# Designing a nanobody against the protease Prp

The target is the ribosomal processing cysteine protease Prp from Lactobacillales.

Target sequence: MIKVQFKENQDKHFVSMEISGHAMAGDYGEDVVCAGVSALSIALVNNLERMAGIQALVESDPEAGYLYVELPRELTAEQRALVDILFEQCQLALKEDIASNYPDYVQYVQG

Starting nanobody, numbered sequentially along the chain: QVQLVESGGGLVQAGGSLRLSCAASGFTDSNYSTHWYRQAPGKEREWVAAIFVIKGPTHYADSVKGRFTISRDNAKNTVYLQMNSLKPEDTAVYYCNVKIQRGLKIGAEYWGQGTQVTVSA

Computed backbone of the complex, before any changes:
Amino acid sequence: MIKVQFKENQDKHFVSMEISGHAMAGDYGEDVVCAGVSALSIALVNNLERMAGIQALVESDPEAGYLYVELPRELTAEQRALVDILFEQCQLALKEDIASNYPDYVQYVQG
Amino acid sequence: QVQLVESGGGLVQAGGSLRLSCAASGFTDSNYSTHWYRQAPGKEREWVAAIFVIKGPTHYADSVKGRFTISRDNAKNTVYLQMNSLKPEDTAVYYCNVKIQRGLKIGAEYWGQGTQVTVSA
């Protein structure tokens, strides 16, 4: 079971994303869902850099089935606006397009 | 030069305990994880546990969950694996492994030479 959790600060801005229980290899159905989760999460980290110029803190291990992404505490207003969009896009896709459609494989954990 | 030195292996009867240590030196990276793997004769290497240095979460393989505890002493740059309620199936060479995190990728990976754990019936 893949678990996905997003966290927000007191001002309702995203702070972090955590994914656990992610198996990099498995059955065919599980492989497709895992690929979707991986693509969305990889894109988030890379697009934070490409589009917002942000180097997030990343902890990742395929063996543990774990990915953690944390935003820097100090962002400009322009960076924060763009980061909020990037995180929201990822959050909505993981919650509404993946977890909602594949509840046997992915659980969205309410933050 | 990176060095990972495991210690604490030995012979123990089923139900017993051992504490493994992995002393690390020779790298200055601040974002990394430390893992224990094990390999029994004739079997593939198996991941056992992990600890991350920044957030600090611990993770365990299902076969050891509740019996093994991974922990870190930052002052000594040493990671421990406390192994309780040992079973004969835990018999293996235990390896310390450090993975240096570089964004989404592992920038470098280091292995110790291993320490033998033997659990007798």

Every structure and binding outcome here comes from computation rather than experiment.

## The CDR loops at target residues 57–61

Trial 1. What does p.Asn31Leu + p.Phe52Ser do to the binder's predicted affinity?

Result: It lowers it sharply. In the starting design, Asn31 in CDR1 hydrogen-bonds to the backbone of target Val58, while Phe52 in CDR2 rests on target Glu59, Ser60, Asp61 and Tyr66. Leucine's side chain cannot hydrogen-bond, and serine covers far less surface. Either could matter, but the variant cannot be placed reliably on the target.

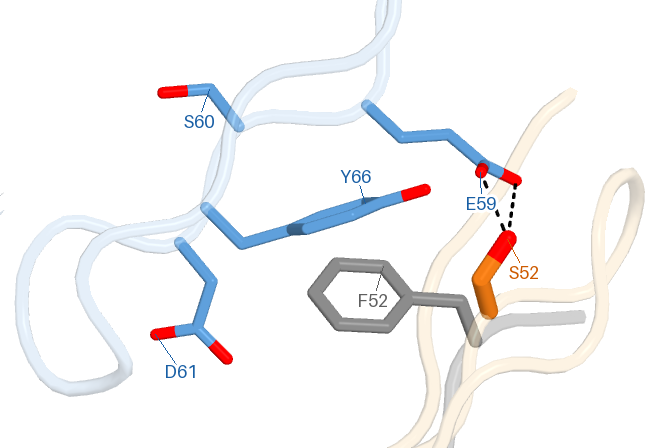
The p.Phe52Ser substitution near target Glu59, Ser60, Asp61 and Tyr66, with the old side chain gray, the new one orange and target residues blue. Dashes in these pictures mark polar contacts in a single prediction; the discussion ignores those that don't recur across predictions.

Trial 2. Could p.Lys99Gly cost the binder some of its modelled grip?

Result: Yes, the grip loosens. Lys99 in CDR3 only grazes target Asp61, and the variant's position is uncertain, so contacts explain little. Losing a positive charge near this acidic surface, or making the loop more flexible, may be responsible.

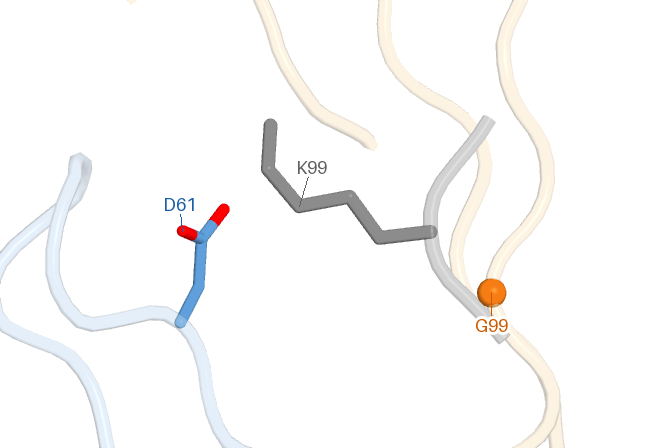
The p.Lys99Gly substitution near target Asp61.

Trial 3. Is p.Phe52Leu expected to make the binder stickier?

Result: Yes, and this becomes the working design. Leucine keeps the packing against target Glu59, Asp61 and Tyr66 but leaves Ser60. Binder His35 and Gln101 also lose some packing. In exchange, hydrogen bonds form from binder Tyr37 to target Glu63, from the binder's Val53 backbone to target Glu59, and from binder His59 to target Asp61. The smaller side chain may let these polar partners settle together.

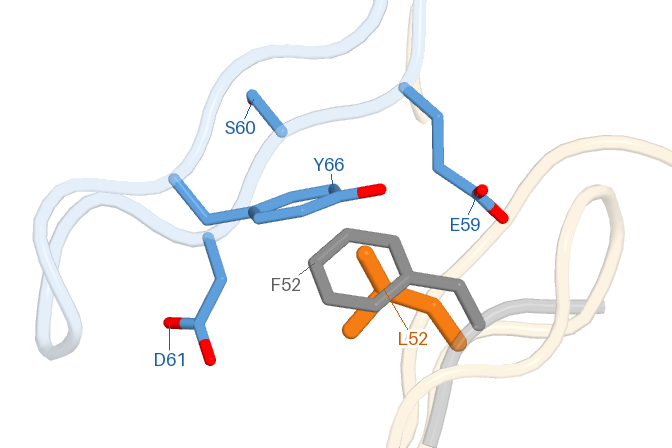
The p.Phe52Leu substitution near target Glu59, Ser60, Asp61 and Tyr66.

Trial 4. Does p.Leu52Trp + p.Lys55Arg outperform the working design in predicted binding?

Result: Yes, and both substitutions carry forward. Trp52 covers target Glu59, Ser60 and Asp61, giving up Tyr66. Nearby in CDR2, Lys55 had a salt bridge to target Glu18, a backbone hydrogen bond to Glu59 and packing against Tyr68. Arg55 instead forms a salt bridge with target Glu59, hydrogen-bonds to Tyr66 and lies against Leu57 and Tyr68.

Arginine's broad, charged tip suits a patch of acidic and aromatic residues. The gain comes even though binder Val53 and Ile54 lose their backbone bonds to target Glu59, and it cannot be assigned to either substitution alone.

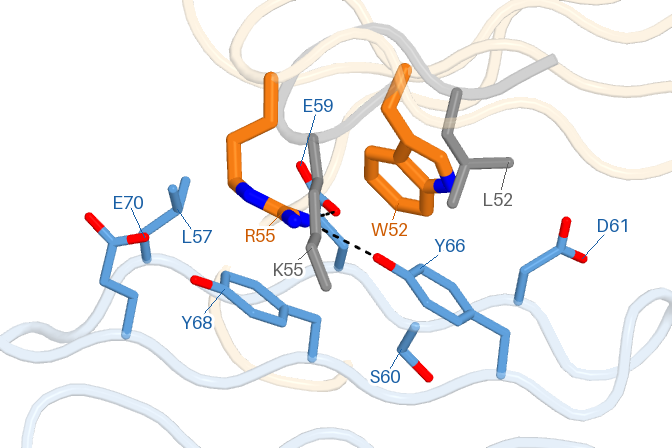
The p.Leu52Trp + p.Lys55Arg substitutions near target Leu57, Glu59, Asp61, Tyr66 and Tyr68.

## CDR2 beside target Glu59 and Asp61

Trial 5. What does p.Ala50Ser + p.Pro57Ser + p.Ile100Thr + p.Lys105Arg do to computed affinity?

Result: It raises it, and all four enter the working design. In CDR2, Ala50 and Pro57 only brushed the target. Now Ser50 hydrogen-bonds to target Asp61 and Ser57 to target Glu59, each offering a hydroxyl to a carboxylate. CDR3 positions 100 and 105 make no lasting contact before or after, although binder Gln101 gains packing against target Val58. The new bonds are a plausible explanation, but no substitution is isolated here.

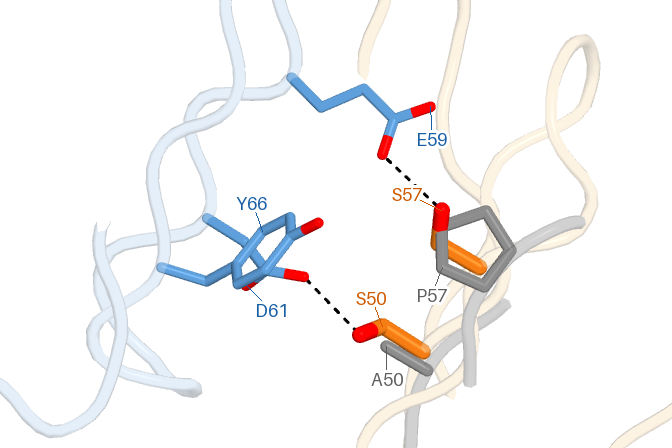
The p.Ala50Ser + p.Pro57Ser substitutions near target Glu59, Asp61 and Tyr66.

Trial 6. Could p.Ser50Ala + p.Trp52Phe + p.Ile106Val + p.Ala108Gly loosen the predicted grip?

Result: Yes, it loosens. In the working design, both Ser50 and Trp52 hydrogen-bond to target Asp61, which alanine and phenylalanine cannot do. Phe52 extends its packing to target Ala64 and Tyr66, but binder Arg55 and Ser57 lose their polar links to target Glu59. CDR3 positions 106 and 108 have no stable contact in either form, so the lost polar network is the likelier cause.

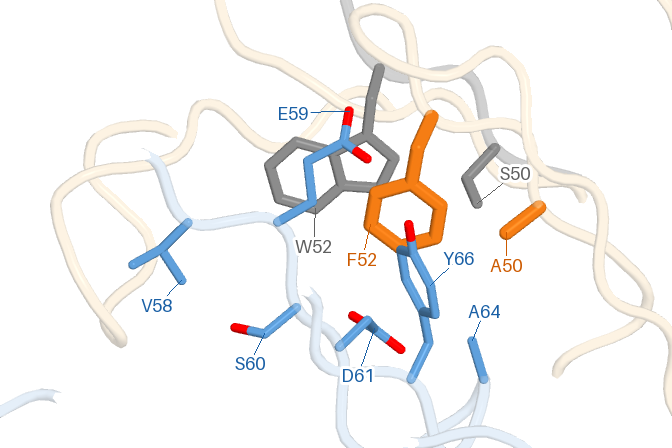
The p.Ser50Ala + p.Trp52Phe substitutions near target Glu59, Ser60, Asp61, Ala64 and Tyr66.

Trial 7. Does p.Trp52Phe alone make the modelled binder stickier?

Result: No, less sticky. Phenylalanine again touches more target residues, and binder His35 and Ile54 regain contacts. However, it lacks tryptophan's ring NH, and the hydrogen bond to target Asp61 disappears. Binder Ser50 loses its own bond to that residue, while Arg55 loses the salt bridge to target Glu59 and packing against Leu57. Tryptophan appears to hold its neighbours in place as well as binding directly.

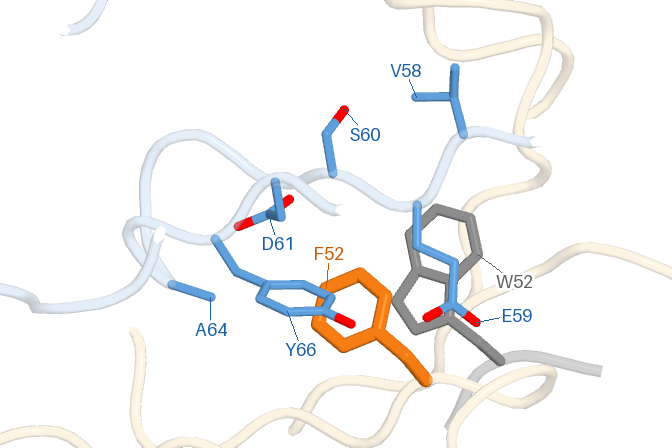
The p.Trp52Phe substitution near target Glu59, Ser60, Asp61, Ala64 and Tyr66.

Trial 8. Is the p.Arg55Val variant predicted to outperform the working design?

Result: No, it falls far behind. Of arginine's partners on the target, Leu57, Glu59, Tyr66 and Tyr68, valine keeps only Tyr68. Binder Gln101 also leaves target Val58. A short, uncharged side chain seems to lack both the reach and the polar chemistry this patch favors.

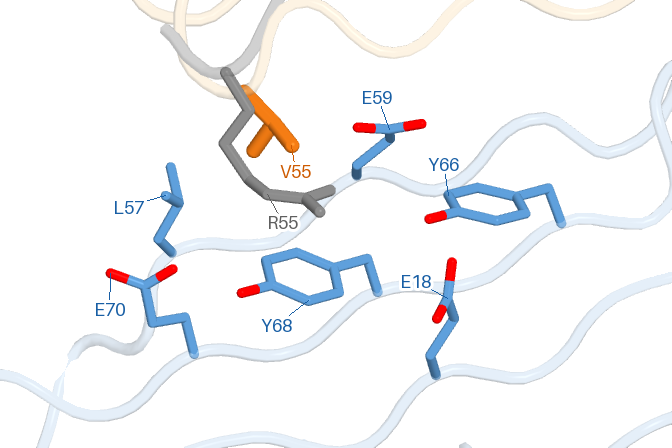
The p.Arg55Val substitution near target Leu57, Glu59, Tyr66 and Tyr68.

## CDR2 and the CDR3 contact with the target helix

Trial 9. What does p.Arg55Asp + p.Ser57Thr + p.His59Phe + p.Leu104Thr do to expected affinity?

Result: It lowers it greatly. Asp55 replaces arginine's contacts with a negative charge close to target Glu59, and Thr57 loses serine's hydrogen bond to the same residue. Binder Phe59 packs against target Ala64 and Tyr66 as histidine did. In CDR3, Thr104 retains leucine's contacts with Ile42 and Val45 on the target helix and adds a backbone hydrogen bond to target Ser60. Given trial 8, losing arginine is the main suspect, though the other substitutions may contribute.

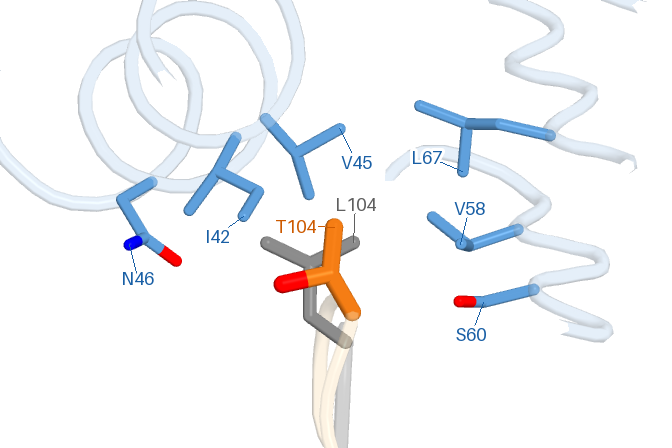
The p.Leu104Thr substitution near target Ile42, Val45 and Ser60.

Trial 10. Could p.Trp52Phe + p.Leu104His cost the binder some computed grip?

Result: Yes, the grip weakens. His104 keeps target Ile42 and leaves Val45, adding a hydrogen bond to Asn46 and a backbone bond to Ser60. With Phe52, both hydrogen bonds to target Asp61 and the binder's Arg55 salt bridge vanish again. Since p.Trp52Phe is unfavorable alone, histidine need not be harmful, but it does not offset the loss.

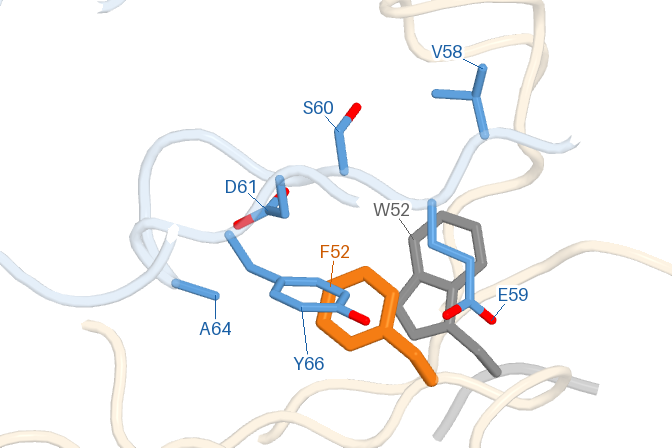
The p.Trp52Phe substitution near target Glu59, Ser60, Asp61, Ala64 and Tyr66.

## Around the central patch

Trial 11. Is p.His59Trp predicted to make the binder stickier?

Result: No, less sticky. The larger ring at this CDR2 position keeps target Ala64 and Tyr66 and also reaches Ser20. Meanwhile, binder Arg55 moves its salt bridge from target Glu59 to Glu18, Ser57 switches its hydrogen bond to target Tyr66, and Gln101 leaves target Val58. The extra bulk may shift the loop into a poorer arrangement.

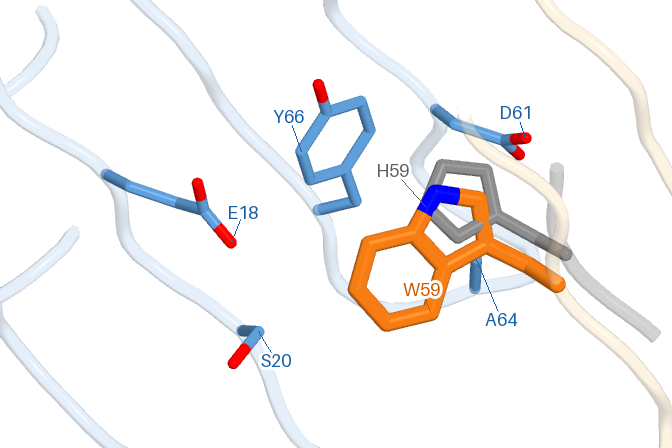
The p.His59Trp substitution near target Ser20, Ala64 and Tyr66.

Trial 12. Does the p.Asn31Thr variant outperform the working design in modelled binding?

Result: No, it underperforms. Asparagine's hydrogen bond to the backbone of target Val58 is lost, and threonine merely skims target Leu57 and Val58. Binder Gln101 loses its packing there too. Threonine is polar but probably too short to reach the exposed strand backbone.

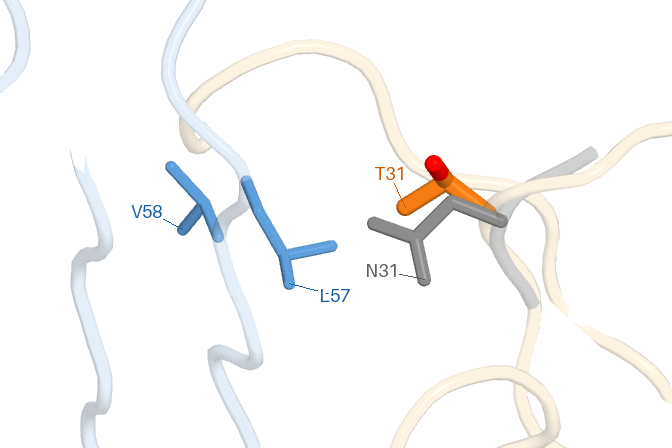
The p.Asn31Thr substitution near target Leu57 and Val58.

Trial 13. What does p.Leu104Asn do to predicted affinity?

Result: Nothing meaningful, so leucine stays. Asparagine still touches target Val45 but no longer Ile42. Although leucine is a natural match for these hydrophobic residues, the contact with target Ile42 appears to add little.

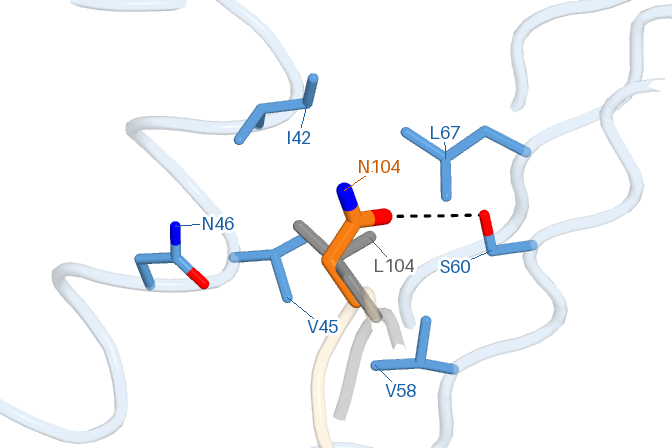
The p.Leu104Asn substitution near target Ile42 and Val45.

Trial 14. Could p.Ser57Lys loosen the expected grip?

Result: No, it stays much as before, and serine is kept. Lysine trades the hydrogen bond to target Glu59 for packing against Tyr66. Binder Arg55 loses its packing on target Glu59 but keeps the salt bridge. Serine's bond therefore seems replaceable.

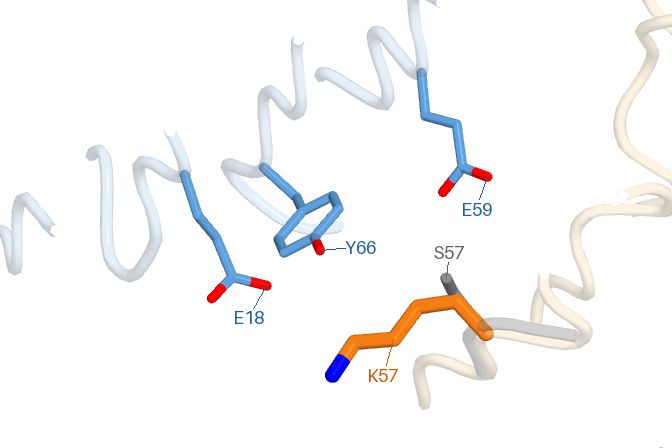
The p.Ser57Lys substitution near target Glu18, Glu59 and Tyr66.

Trial 15. Does p.Ser57Asp make the binder stickier in the predictions?

Result: No, about equally sticky, and serine again stays. Aspartate removes the hydrogen bond and sits close to the like-charged target Glu59, so the contacts do not explain the tolerance. Accepting either charge suggests that binder position 57 contributes little, and that its hydrogen bond may not have driven the gain in trial 5.

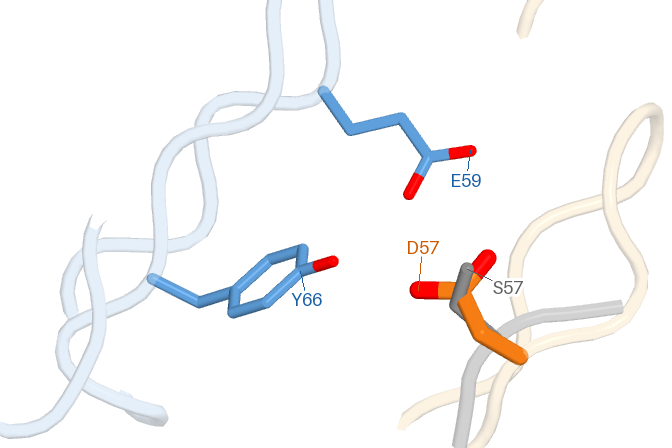
The p.Ser57Asp substitution near target Glu59 and Tyr66.

Trial 16. Is p.Arg55Tyr + p.Leu104Phe expected to outperform the working design?

Result: No, it underperforms by a wide margin. Tyr55 lies against target Glu59 and Tyr68 and makes a backbone hydrogen bond to Glu59, but loses arginine's salt bridge, its bond to Tyr66 and its contact with Leu57. Phe104 adds target Leu67 to the existing Ile42 and Val45 contacts. The two are not separated, but the drop fits the other variants that remove Arg55.

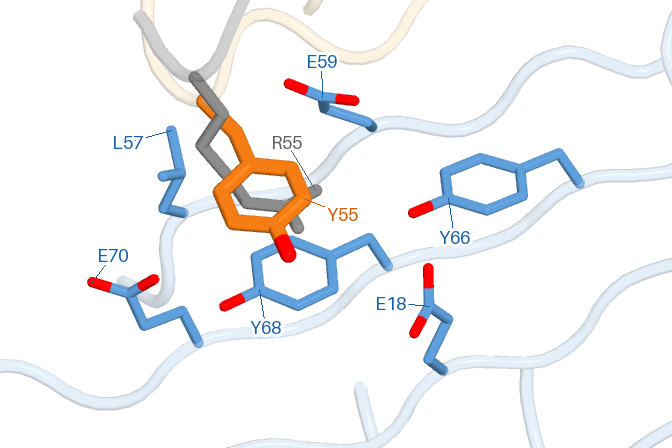
The p.Arg55Tyr substitution near target Leu57, Glu59, Tyr66 and Tyr68.

## What the target favors

The best design overall comes from trial 5. It differs from the start by p.Ala50Ser + p.Phe52Trp + p.Lys55Arg + p.Pro57Ser + p.Ile100Thr + p.Lys105Arg and is predicted to bind far better, with a confidently modelled interface.

Final sequence: QVQLVESGGGLVQAGGSLRLSCAASGFTDSNYSTHWYRQAPGKEREWVASIWVIRGSTHYADSVKGRFTISRDNAKNTVYLQMNSLKPEDTAVYYCNVKTQRGLRIGAEYWGQGTQVTVSA

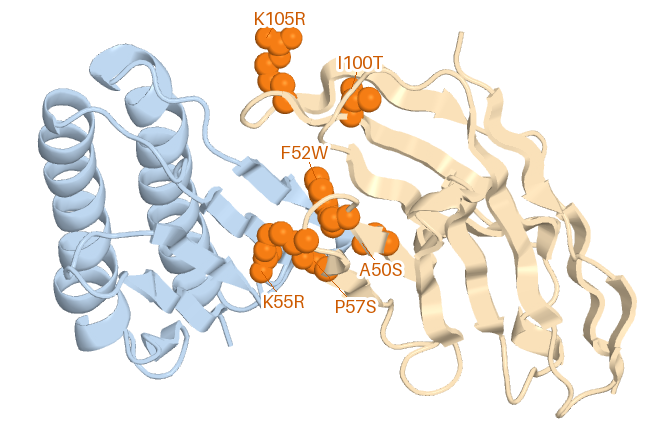
The final complex, with the target pale blue, the binder pale orange and side chains that differ from the start as orange spheres.

The predictions favor a binder that meets the target's acidic strand with hydrogen-bond donors and a well-placed positive charge. Binder position 55 favors long, charged arginine, which pairs with target Glu59 and reaches Leu57, Tyr66 and Tyr68. Position 52 favors tryptophan, which covers the strand and joins binder Ser50 in bonding to target Asp61. Position 31 favors asparagine, which reaches the backbone of target Val58.

Binder framework residues Tyr37 and Trp47 lie against target Glu63, and binder His59 against target Ala64 and Tyr66, though the framework pair is untested. Binder position 57 accepts either charge, and position 104 accepts asparagine in place of leucine.

The predictions argue against replacing binder Arg55 with an uncharged or acidic residue, exchanging Trp52 for phenylalanine, shortening Asn31 to threonine, enlarging His59 to tryptophan or trimming Lys99 to glycine. Extra packing is unlikely to help if it disturbs the polar network around target Glu59 and Asp61.